Mutating a minibinder against a bifunctional DNA primase/polymerase-like protein

The target is a bifunctional DNA primase/polymerase-like protein from Actinomycetes, possibly a single domain of it: MLSTHPYPAGELTEMRCAATDYAAHGWLICPGARVPHPRPDTSDGRPSPEEADLVCRGEPLSKDEAFDAWTDRPWPILLRPGAVGAIDLGPGDGRTEAILRDAGCLGPILVGPGPRWHLIVEHAPDQGTRAIQPPRSVREGCLLLPPSRVPSWISRWRISPEETGWSLPDHSSARAALNAGTRRD

The starting design is a 63-residue minibinder: MTYKERFIERFEELYNAGDEEMLDKAREFLVSLIENSGGDMSNEELDELSDVWEEKYYEYANQ

Computed backbone of the complex, before any changes:
Amino acid sequence: MLSTHPYPAGELTEMRCAATDYAAHGWLICPGARVPHPRPDTSDGRPSPEEADLVCRGEPLSKDEAFDAWTDRPWPILLRPGAVGAIDLGPGDGRTEAILRDAGCLGPILVGPGPRWHLIVEHAPDQGTRAIQPPRSVREGCLLLPPSRVPSWISRWRISPEETGWSLPDHSSARAALNAGTRRD
Amino acid sequence: MTYKERFIERFEELYNAGDEEMLDKAREFLVSLIENSGGDMSNEELDELSDVWEEKYYEYANQ
Repeated sequence: MLSTHPYPAGELTEMRCAATDYAAHGWLICPGARVPHPRPDTSDGRPSPEEADLVCRGEPLSKDEAFDAWTDRPWPILLRPGAVGAIDLGPGDGRTEAILRDAGCLGPILVGPGPRWHLIVEHAPDQGTRAIQPPRSVREGCLLLPPSRVPSWISRWRISPEETGWSLPDHSSARAALNAGTRRD
Repeated sequence: MTYKERFIERFEELYNAGDEEMLDKAREFLVSLIENSGGDMSNEELDELSDVWEEKYYEYANQ
């Protein structure tokens, strides 16, 4: 497989290490499978690769399962919301980062398309025992984790989990800090 | 039945029914197969499923 793999060996190793590290820290991750949207285009009707959804391939993986899953391909890494969640910070702004830092609520900050920033947080304490069904729109609520790449965009950290020692701020505290900070305008 | 065979059967069922939302429903079924595979779908099976989706989509679009 690796000798015929279209990706450089270094890329596969990097993706495998990242996926394993996320899973080892309890982040709910899965490989992202690409599913094109049907596009009835009057010219040829072919779906565009850049408009494909990334679909969670199966259930979130343990550390050992992630190591195995990334053996052959550098699958995109999808974060499924759960014990680890995210707050959409909107367009990137150094003021927002400063507000979180001053409040002691700074955590990993993911840079997504738009660009939009997401603060990674510990989810609200009690999610109950509710069964979570995968959404039909498979990209809703999922985030693309670094160093994942899709044709139109590369996922990256502004502040990595390693830089925070994998410490995550509490969701409620971070939201409260953001609300208080933005009101001072 | 294989994942490929399950998808083809559903696609043909939707096609024969004349459903105007056929492509959307077929895609939703494909997504469900991938998400609910439980990690048992091999890379080869996923590739076959992707290939069949594109083949069936273009057959439909060329009618």

The site centers on two stretches of the target, A33 to P38 and D53 to E59. They offer nonpolar side chains (V35, P36, P38, V55) and exposed backbone, with arginines such as R46, R57 and R73 around them. The binder meets this surface with its second helix (including R27, V31, I34 and E35), a short loop (M41 and S42) and its third helix (including N43, L46, D47, W53 and Y57).

Every structure and binding effect here is computed, and none has been measured. Each variant is built on, and compared with, the best design so far, called the baseline.

1. With G39N, predicted binding to the target rises. The binder's G39, at the end of the second helix, has no lasting contact with the target, whereas asparagine hydrogen-bonds to the backbone of target E59. Binder Y58 also picks up a contact with target G45. A short polar side chain probably suits this spot because exposed backbone lies within its reach. G39N enters the baseline.

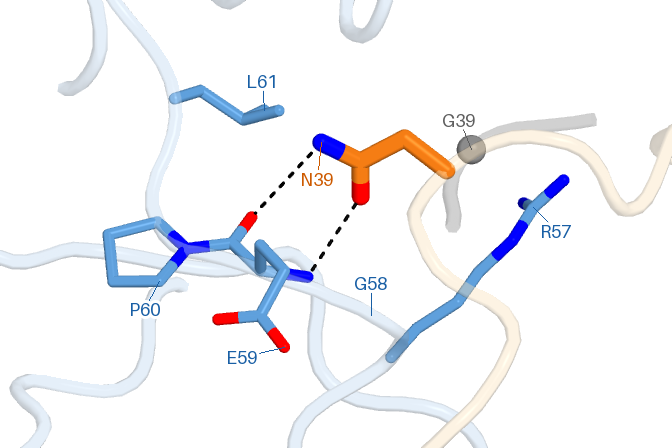
G39N beside target R57, G58 and E59, with the old side chain gray, the new one orange and target residues blue, as in all the close-ups. Only one of the repeated predictions is pictured each time, with dashes for its possible hydrogen bonds; the text counts only contacts that most of the models share.

2. What E28K/I34H produces is much weaker predicted binding. In the baseline, binder E28 forms a salt bridge with target R139, while binder I34 rests against target V55 and R57. The variant cannot be placed reliably on the target, so its contacts are unknown. Lysine may be repelled by the arginine, and polar histidine may be a poor substitute for isoleucine, but the two effects cannot be separated. Neither mutation is kept.

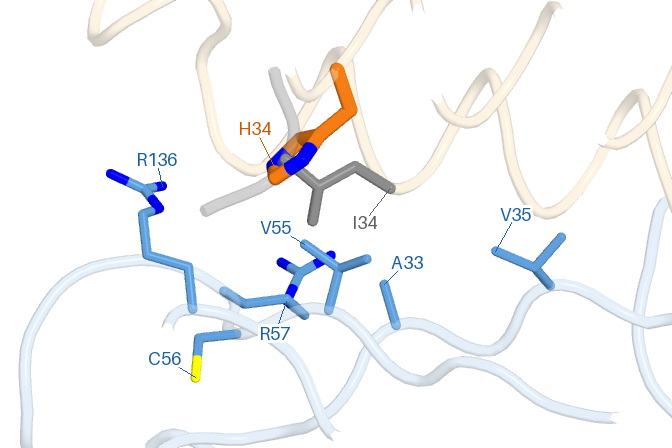
I34H with target V35, V55 and R57.

3. Following V31W, the binder is expected to hold the target far less tightly. Its V31, in the second helix, nestles against target V55 and R139. With tryptophan, the model again settles on no trustworthy arrangement. The likely reason is that a large, rigid ring does not fit where the helix runs so close to the target. Valine stays.

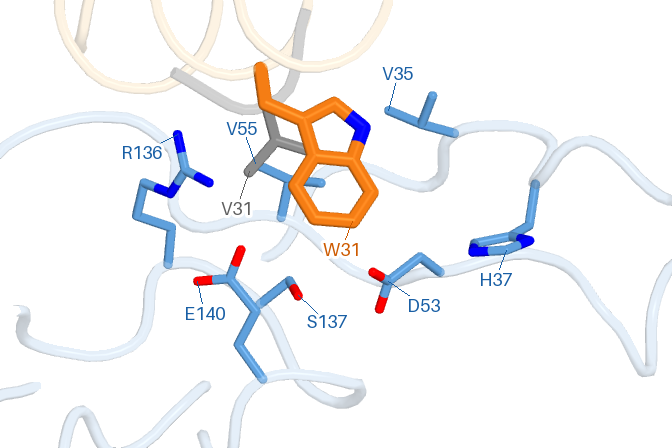
V31W among target V35, V55, R136 and E140.

4. In the R27P variant, the binder's modelled hold on the target is weaker. Binder R27 hydrogen-bonds to the backbone of target V35 and P36, forms a salt bridge with D53, and lies along V35, H37 and P38. Proline touches only P38, and binder Y57 and Y58 lose contacts too. Proline has neither the reach nor the hydrogen-bond donors of arginine, and it may also distort the second helix. The baseline is unchanged.

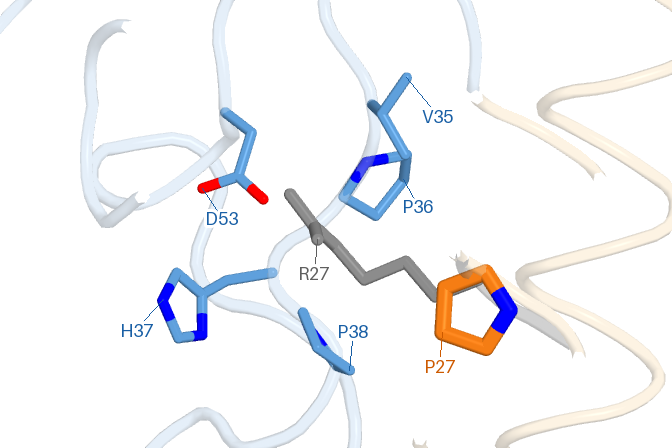
R27P with target V35 to P38 and D53.

5. With D24E, binding holds about steady, per the model. Binder D24, early in the second helix, only grazes target P38, and glutamate finds no regular partner. Exchanging one acid for a slightly longer one at the edge of the interface seems to matter little. The mutation is not carried forward.

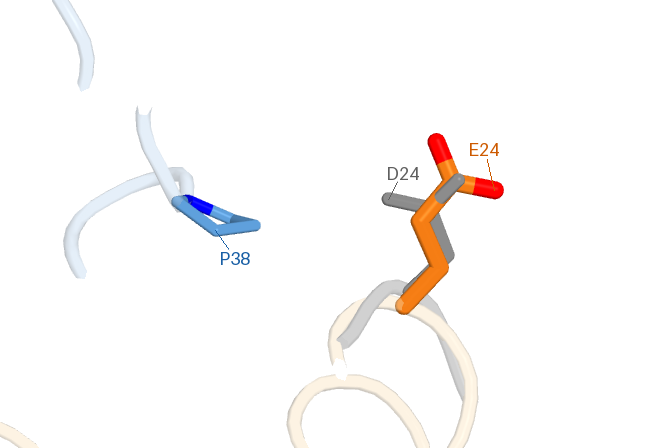
D24E near target P38.

6. The computed result of E35L is weaker binding. Binder E35 both leans on target V55 and forms a salt bridge with target R139. Leucine keeps the V55 contact and adds C56, but cannot pair with a charge. Further along the helix, binder R27 loses its hydrogen bonds to the target backbone. The added nonpolar contact apparently does not repay these polar losses, and E35 stays.

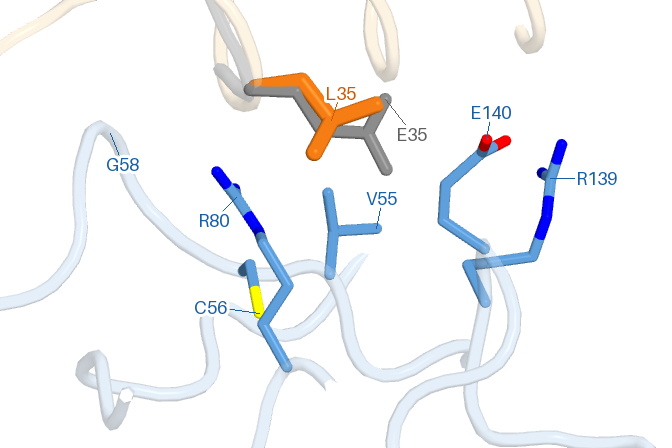
E35L with target V55, C56, R80 and R139.

7. Following Y57T, the binder is predicted to grip the target more tightly. Its Y57, in the third helix, lies against target P38 and hydrogen-bonds to the backbone of target R39. Threonine merely brushes target P38, G45 and P47, and binder Y58 loses its contact with G45. The contacts do not explain the gain, which shows that more contact need not mean a better design. Y57T joins the baseline.

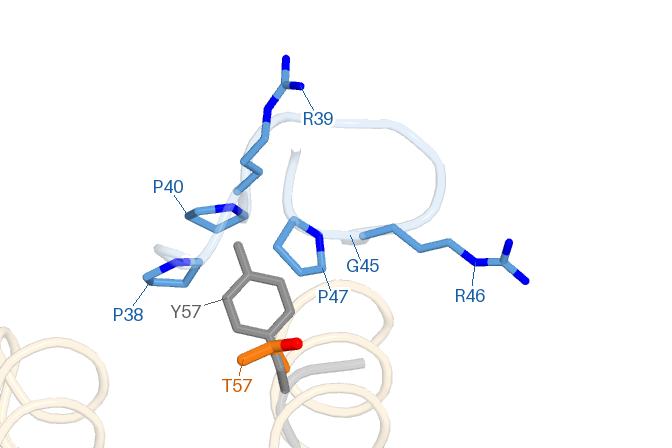
Y57T with target P38, R39, G45 and P47.

8. In the L30V variant, the predicted hold is weaker. Both leucine and valine at this second-helix position touch target V35, but binder R27 loses its hydrogen bond to the backbone of target P36. Valine is shorter and less favorable in a helix, so it may seat this part of the binder less well. L30 is retained.

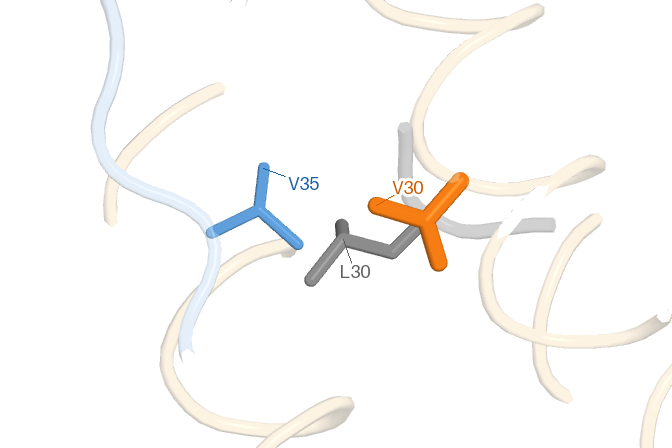
L30V beside target V35.

9. With D47Q, modelled binding drops sharply. Binder D47, in the third helix, forms a salt bridge with target R73, while neutral glutamine makes no lasting contact. New contacts elsewhere, binder E35 with target R139 and binder N43 with target W75, do not compensate. Because this is a single mutation, it is good evidence that the negative charge facing R73 matters. D47 stays.

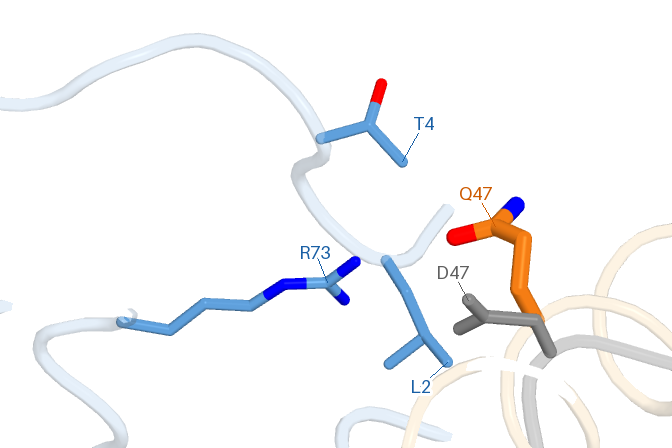
D47Q with target R73, L2 and T4.

10. S42T produces essentially unaltered binding in the prediction. Binder residue 42, in the loop, hydrogen-bonds to target R57 through its backbone, whether it is serine or threonine. A conservative side-chain change leaves that bond available, which probably explains the indifference. The baseline keeps serine.

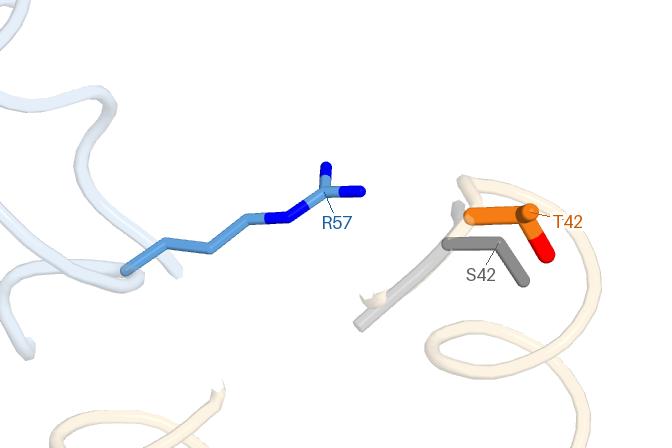
S42T beside target R57.

11. Following D24Y/S50I, the binder is expected to bind more tightly. Position 24 has no persistent target contact before or after. Binder S50, in the third helix, has none either, but isoleucine reaches target V35 and P36. Covering that nonpolar patch is a plausible source of the gain, although the paired change cannot establish it. Both mutations enter the baseline.

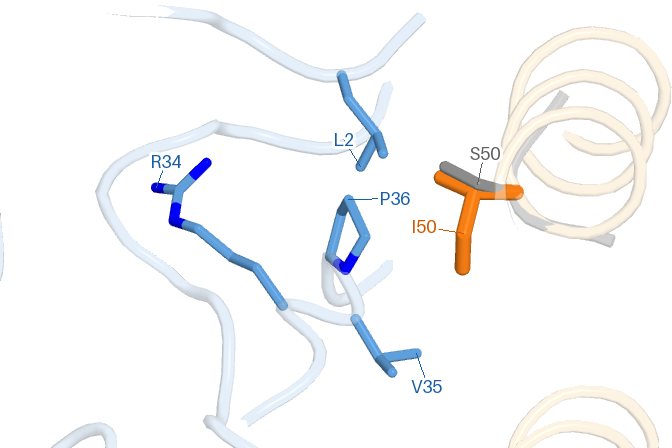
S50I with target R34, V35 and P36.

12. In the I50S/T57Y variant, the computed hold on the target is weaker. Both mutations restore starting residues of the binder. Serine gives up isoleucine's contacts with target V35 and P36 and only skims R34. Tyrosine touches target P38 just as threonine does in this baseline, while binder L23 loses its contact with P38. Either reversal could be responsible, and neither is kept.

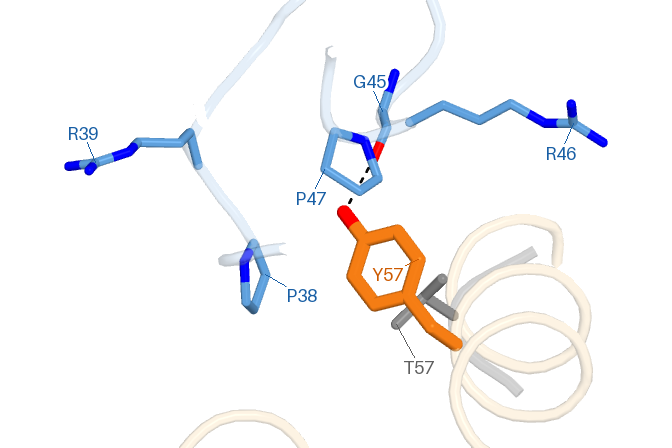
T57Y with target P38, R39, R46 and P47.

13. With L30E/E54L, predicted binding falls steeply. Glutamate at binder position 30 hardly reaches target V35, where leucine sits snugly. Leucine at 54, in the third helix, makes firmer contact with target P36 than glutamate does. Meanwhile binder R27 loses its hydrogen bonds to the target backbone, and binder E28 pairs with target R136 but comes close to the like-charged E140. A charge beside nonpolar V35 is a reasonable suspect, though it is not tested alone. The baseline stands.

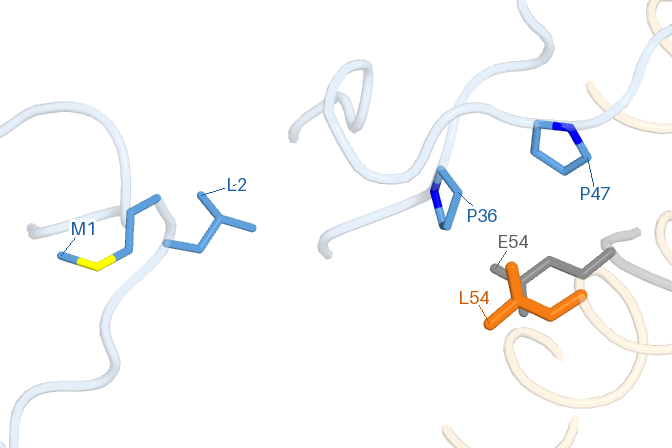
E54L with target P36 and P47.

14. What G38L/W53Y produces is much weaker modelled binding. Binder position 38 makes only glancing contact with target G58 and E59 as either residue. Binder W53, in the third helix, lies against target P36 and P38 and hydrogen-bonds to the P36 backbone, whereas tyrosine loses that bond and barely reaches the prolines. Binder E35 also leaves target V55 and R139 for R80. Losing the tryptophan ring may be the cost, but so may replacing a flexible glycine near the helix end. Both mutations are dropped.

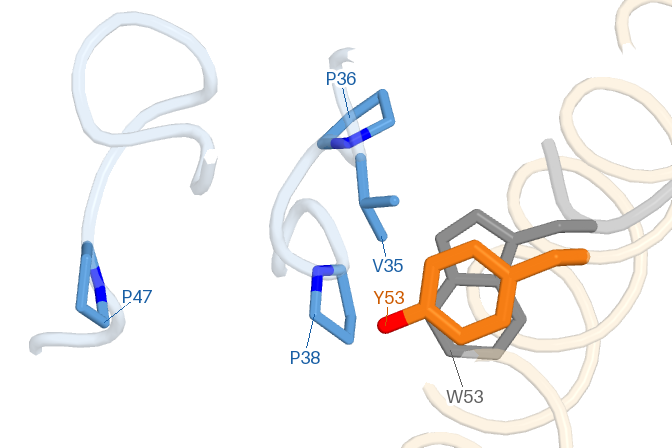
W53Y with target V35, P36 and P38.

15. Following V31D/S42N, the binder is predicted to bind far less tightly. Aspartate at 31 still touches target V55 and adds R136, and asparagine at 42 keeps the backbone hydrogen bond to target R57. The binder nevertheless shifts on the target: its L23 leaves target P38, and its R27 loses the bonds to the V35 and P36 backbone. Pressing a charge against V55 is the likelier cause, though a contribution from S42N cannot be excluded. Neither is adopted.

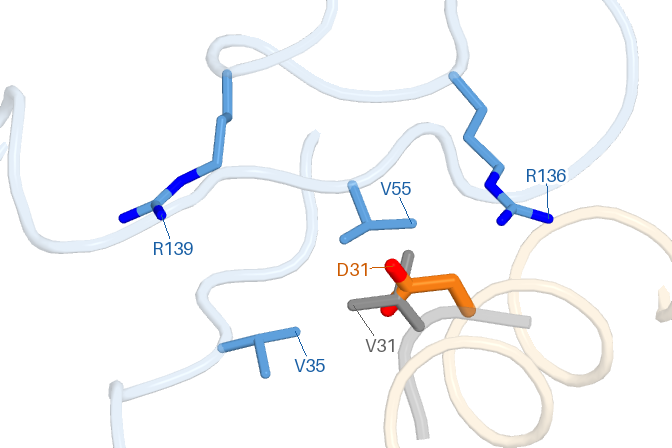
V31D with target V35, V55, R136 and R139.

16. In the T57Y variant, the binder's expected hold is weaker. Threonine touches target P38, while tyrosine also reaches P47 and hydrogen-bonds to the R39 backbone. Binder V31 gains a contact with target R139 as well. The contacts again fail to account for the outcome, but the preference for threonine agrees with variant 7. It also means that the loss in variant 12 cannot be assigned to I50S alone. T57 stays.

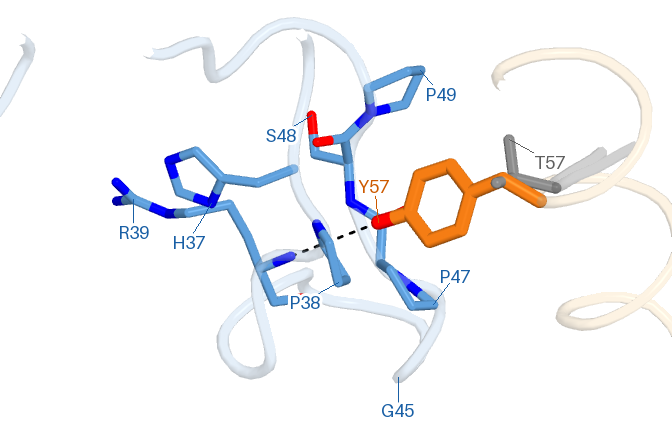
T57Y with target P38, R39 and P47.

17. With N43Q, binding drops, per the model. Binder N43, at the start of the third helix, hydrogen-bonds to target R57 and touches W75. Glutamine lies against target R73 and W75 but loses the hydrogen bond. The two side chains carry the same amide, so the extra methylene probably puts it out of position for R57. N43 is retained.

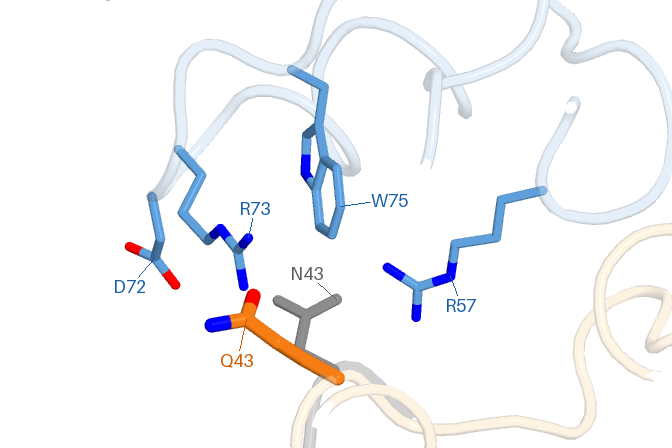
N43Q with target R57, R73 and W75.

18. R27Y/A61V produces tighter predicted binding. Tyrosine at 27 gives up arginine's bonds to the target backbone, but lies along target V35, H37 and P38 and replaces the salt bridge to D53 with a hydrogen bond. Valine at 61, late in the third helix, reaches target R46, which alanine does not. Binder Y24 now touches target P38 and P40, and binder E28 pairs with target R136, while binder L23, L30 and E35 lose contacts with target P38, V35 and V55, respectively. Tyrosine may suit this spot by combining a broad nonpolar face with a hydroxyl, but the credit cannot be divided. Both mutations are kept.

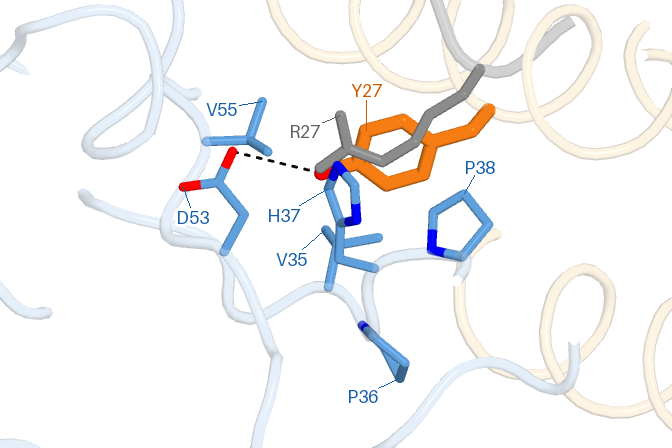
R27Y with target V35, H37, P38 and D53.

The best design overall is variant 18, which carries D24Y/R27Y/G39N/S50I/Y57T/A61V. It is predicted to bind far better than the start, and its interface is modelled with confidence.

The final sequence is: MTYKERFIERFEELYNAGDEEMLYKAYEFLVSLIENSGNDMSNEELDELIDVWEEKTYEYVNQ

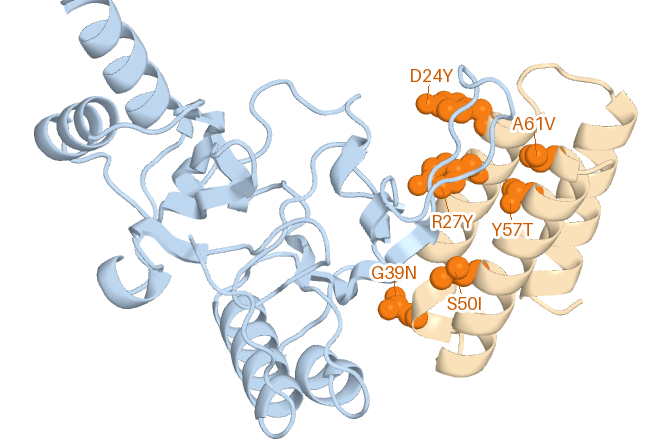
The final complex, with the target pale blue, the binder pale orange and the side chains that differ from the start shown as orange spheres.

The predictions favor a binder that covers the target's nonpolar stretch from V35 to P40 with aromatic and aliphatic side chains. In the best design these are Y24, Y27, I50 and W53, although each is tested only alongside another mutation. Binder position 27 appears to want a long side chain that also offers target D53 a polar partner. Near target V55 and R57, the favored residues are compact and nonpolar: V31 and I34, with the untested L46 against target A33, R57 and W75. Leucine is preferred at 30, and threonine over tyrosine at 57, for reasons the contacts leave unclear.

Around this center, the predictions favor acids facing the target's arginines. The clearest case is binder D47 with target R73, followed by binder E35, which pairs with target R80 in the final model. Short amides suit binder positions 39 and 43, where they hydrogen-bond to the target's E59 backbone and to R57. Position 42 accepts serine or threonine.

The changes to avoid, by the same predictions, are removing the charge at 47 or 35, lengthening N43, and placing proline at 27 or a bulky ring at 31. Charges at 30 or 31, reversal of the charge at 28 and substitutions for I34, G38 or W53 also look risky, though that evidence comes only from paired mutations.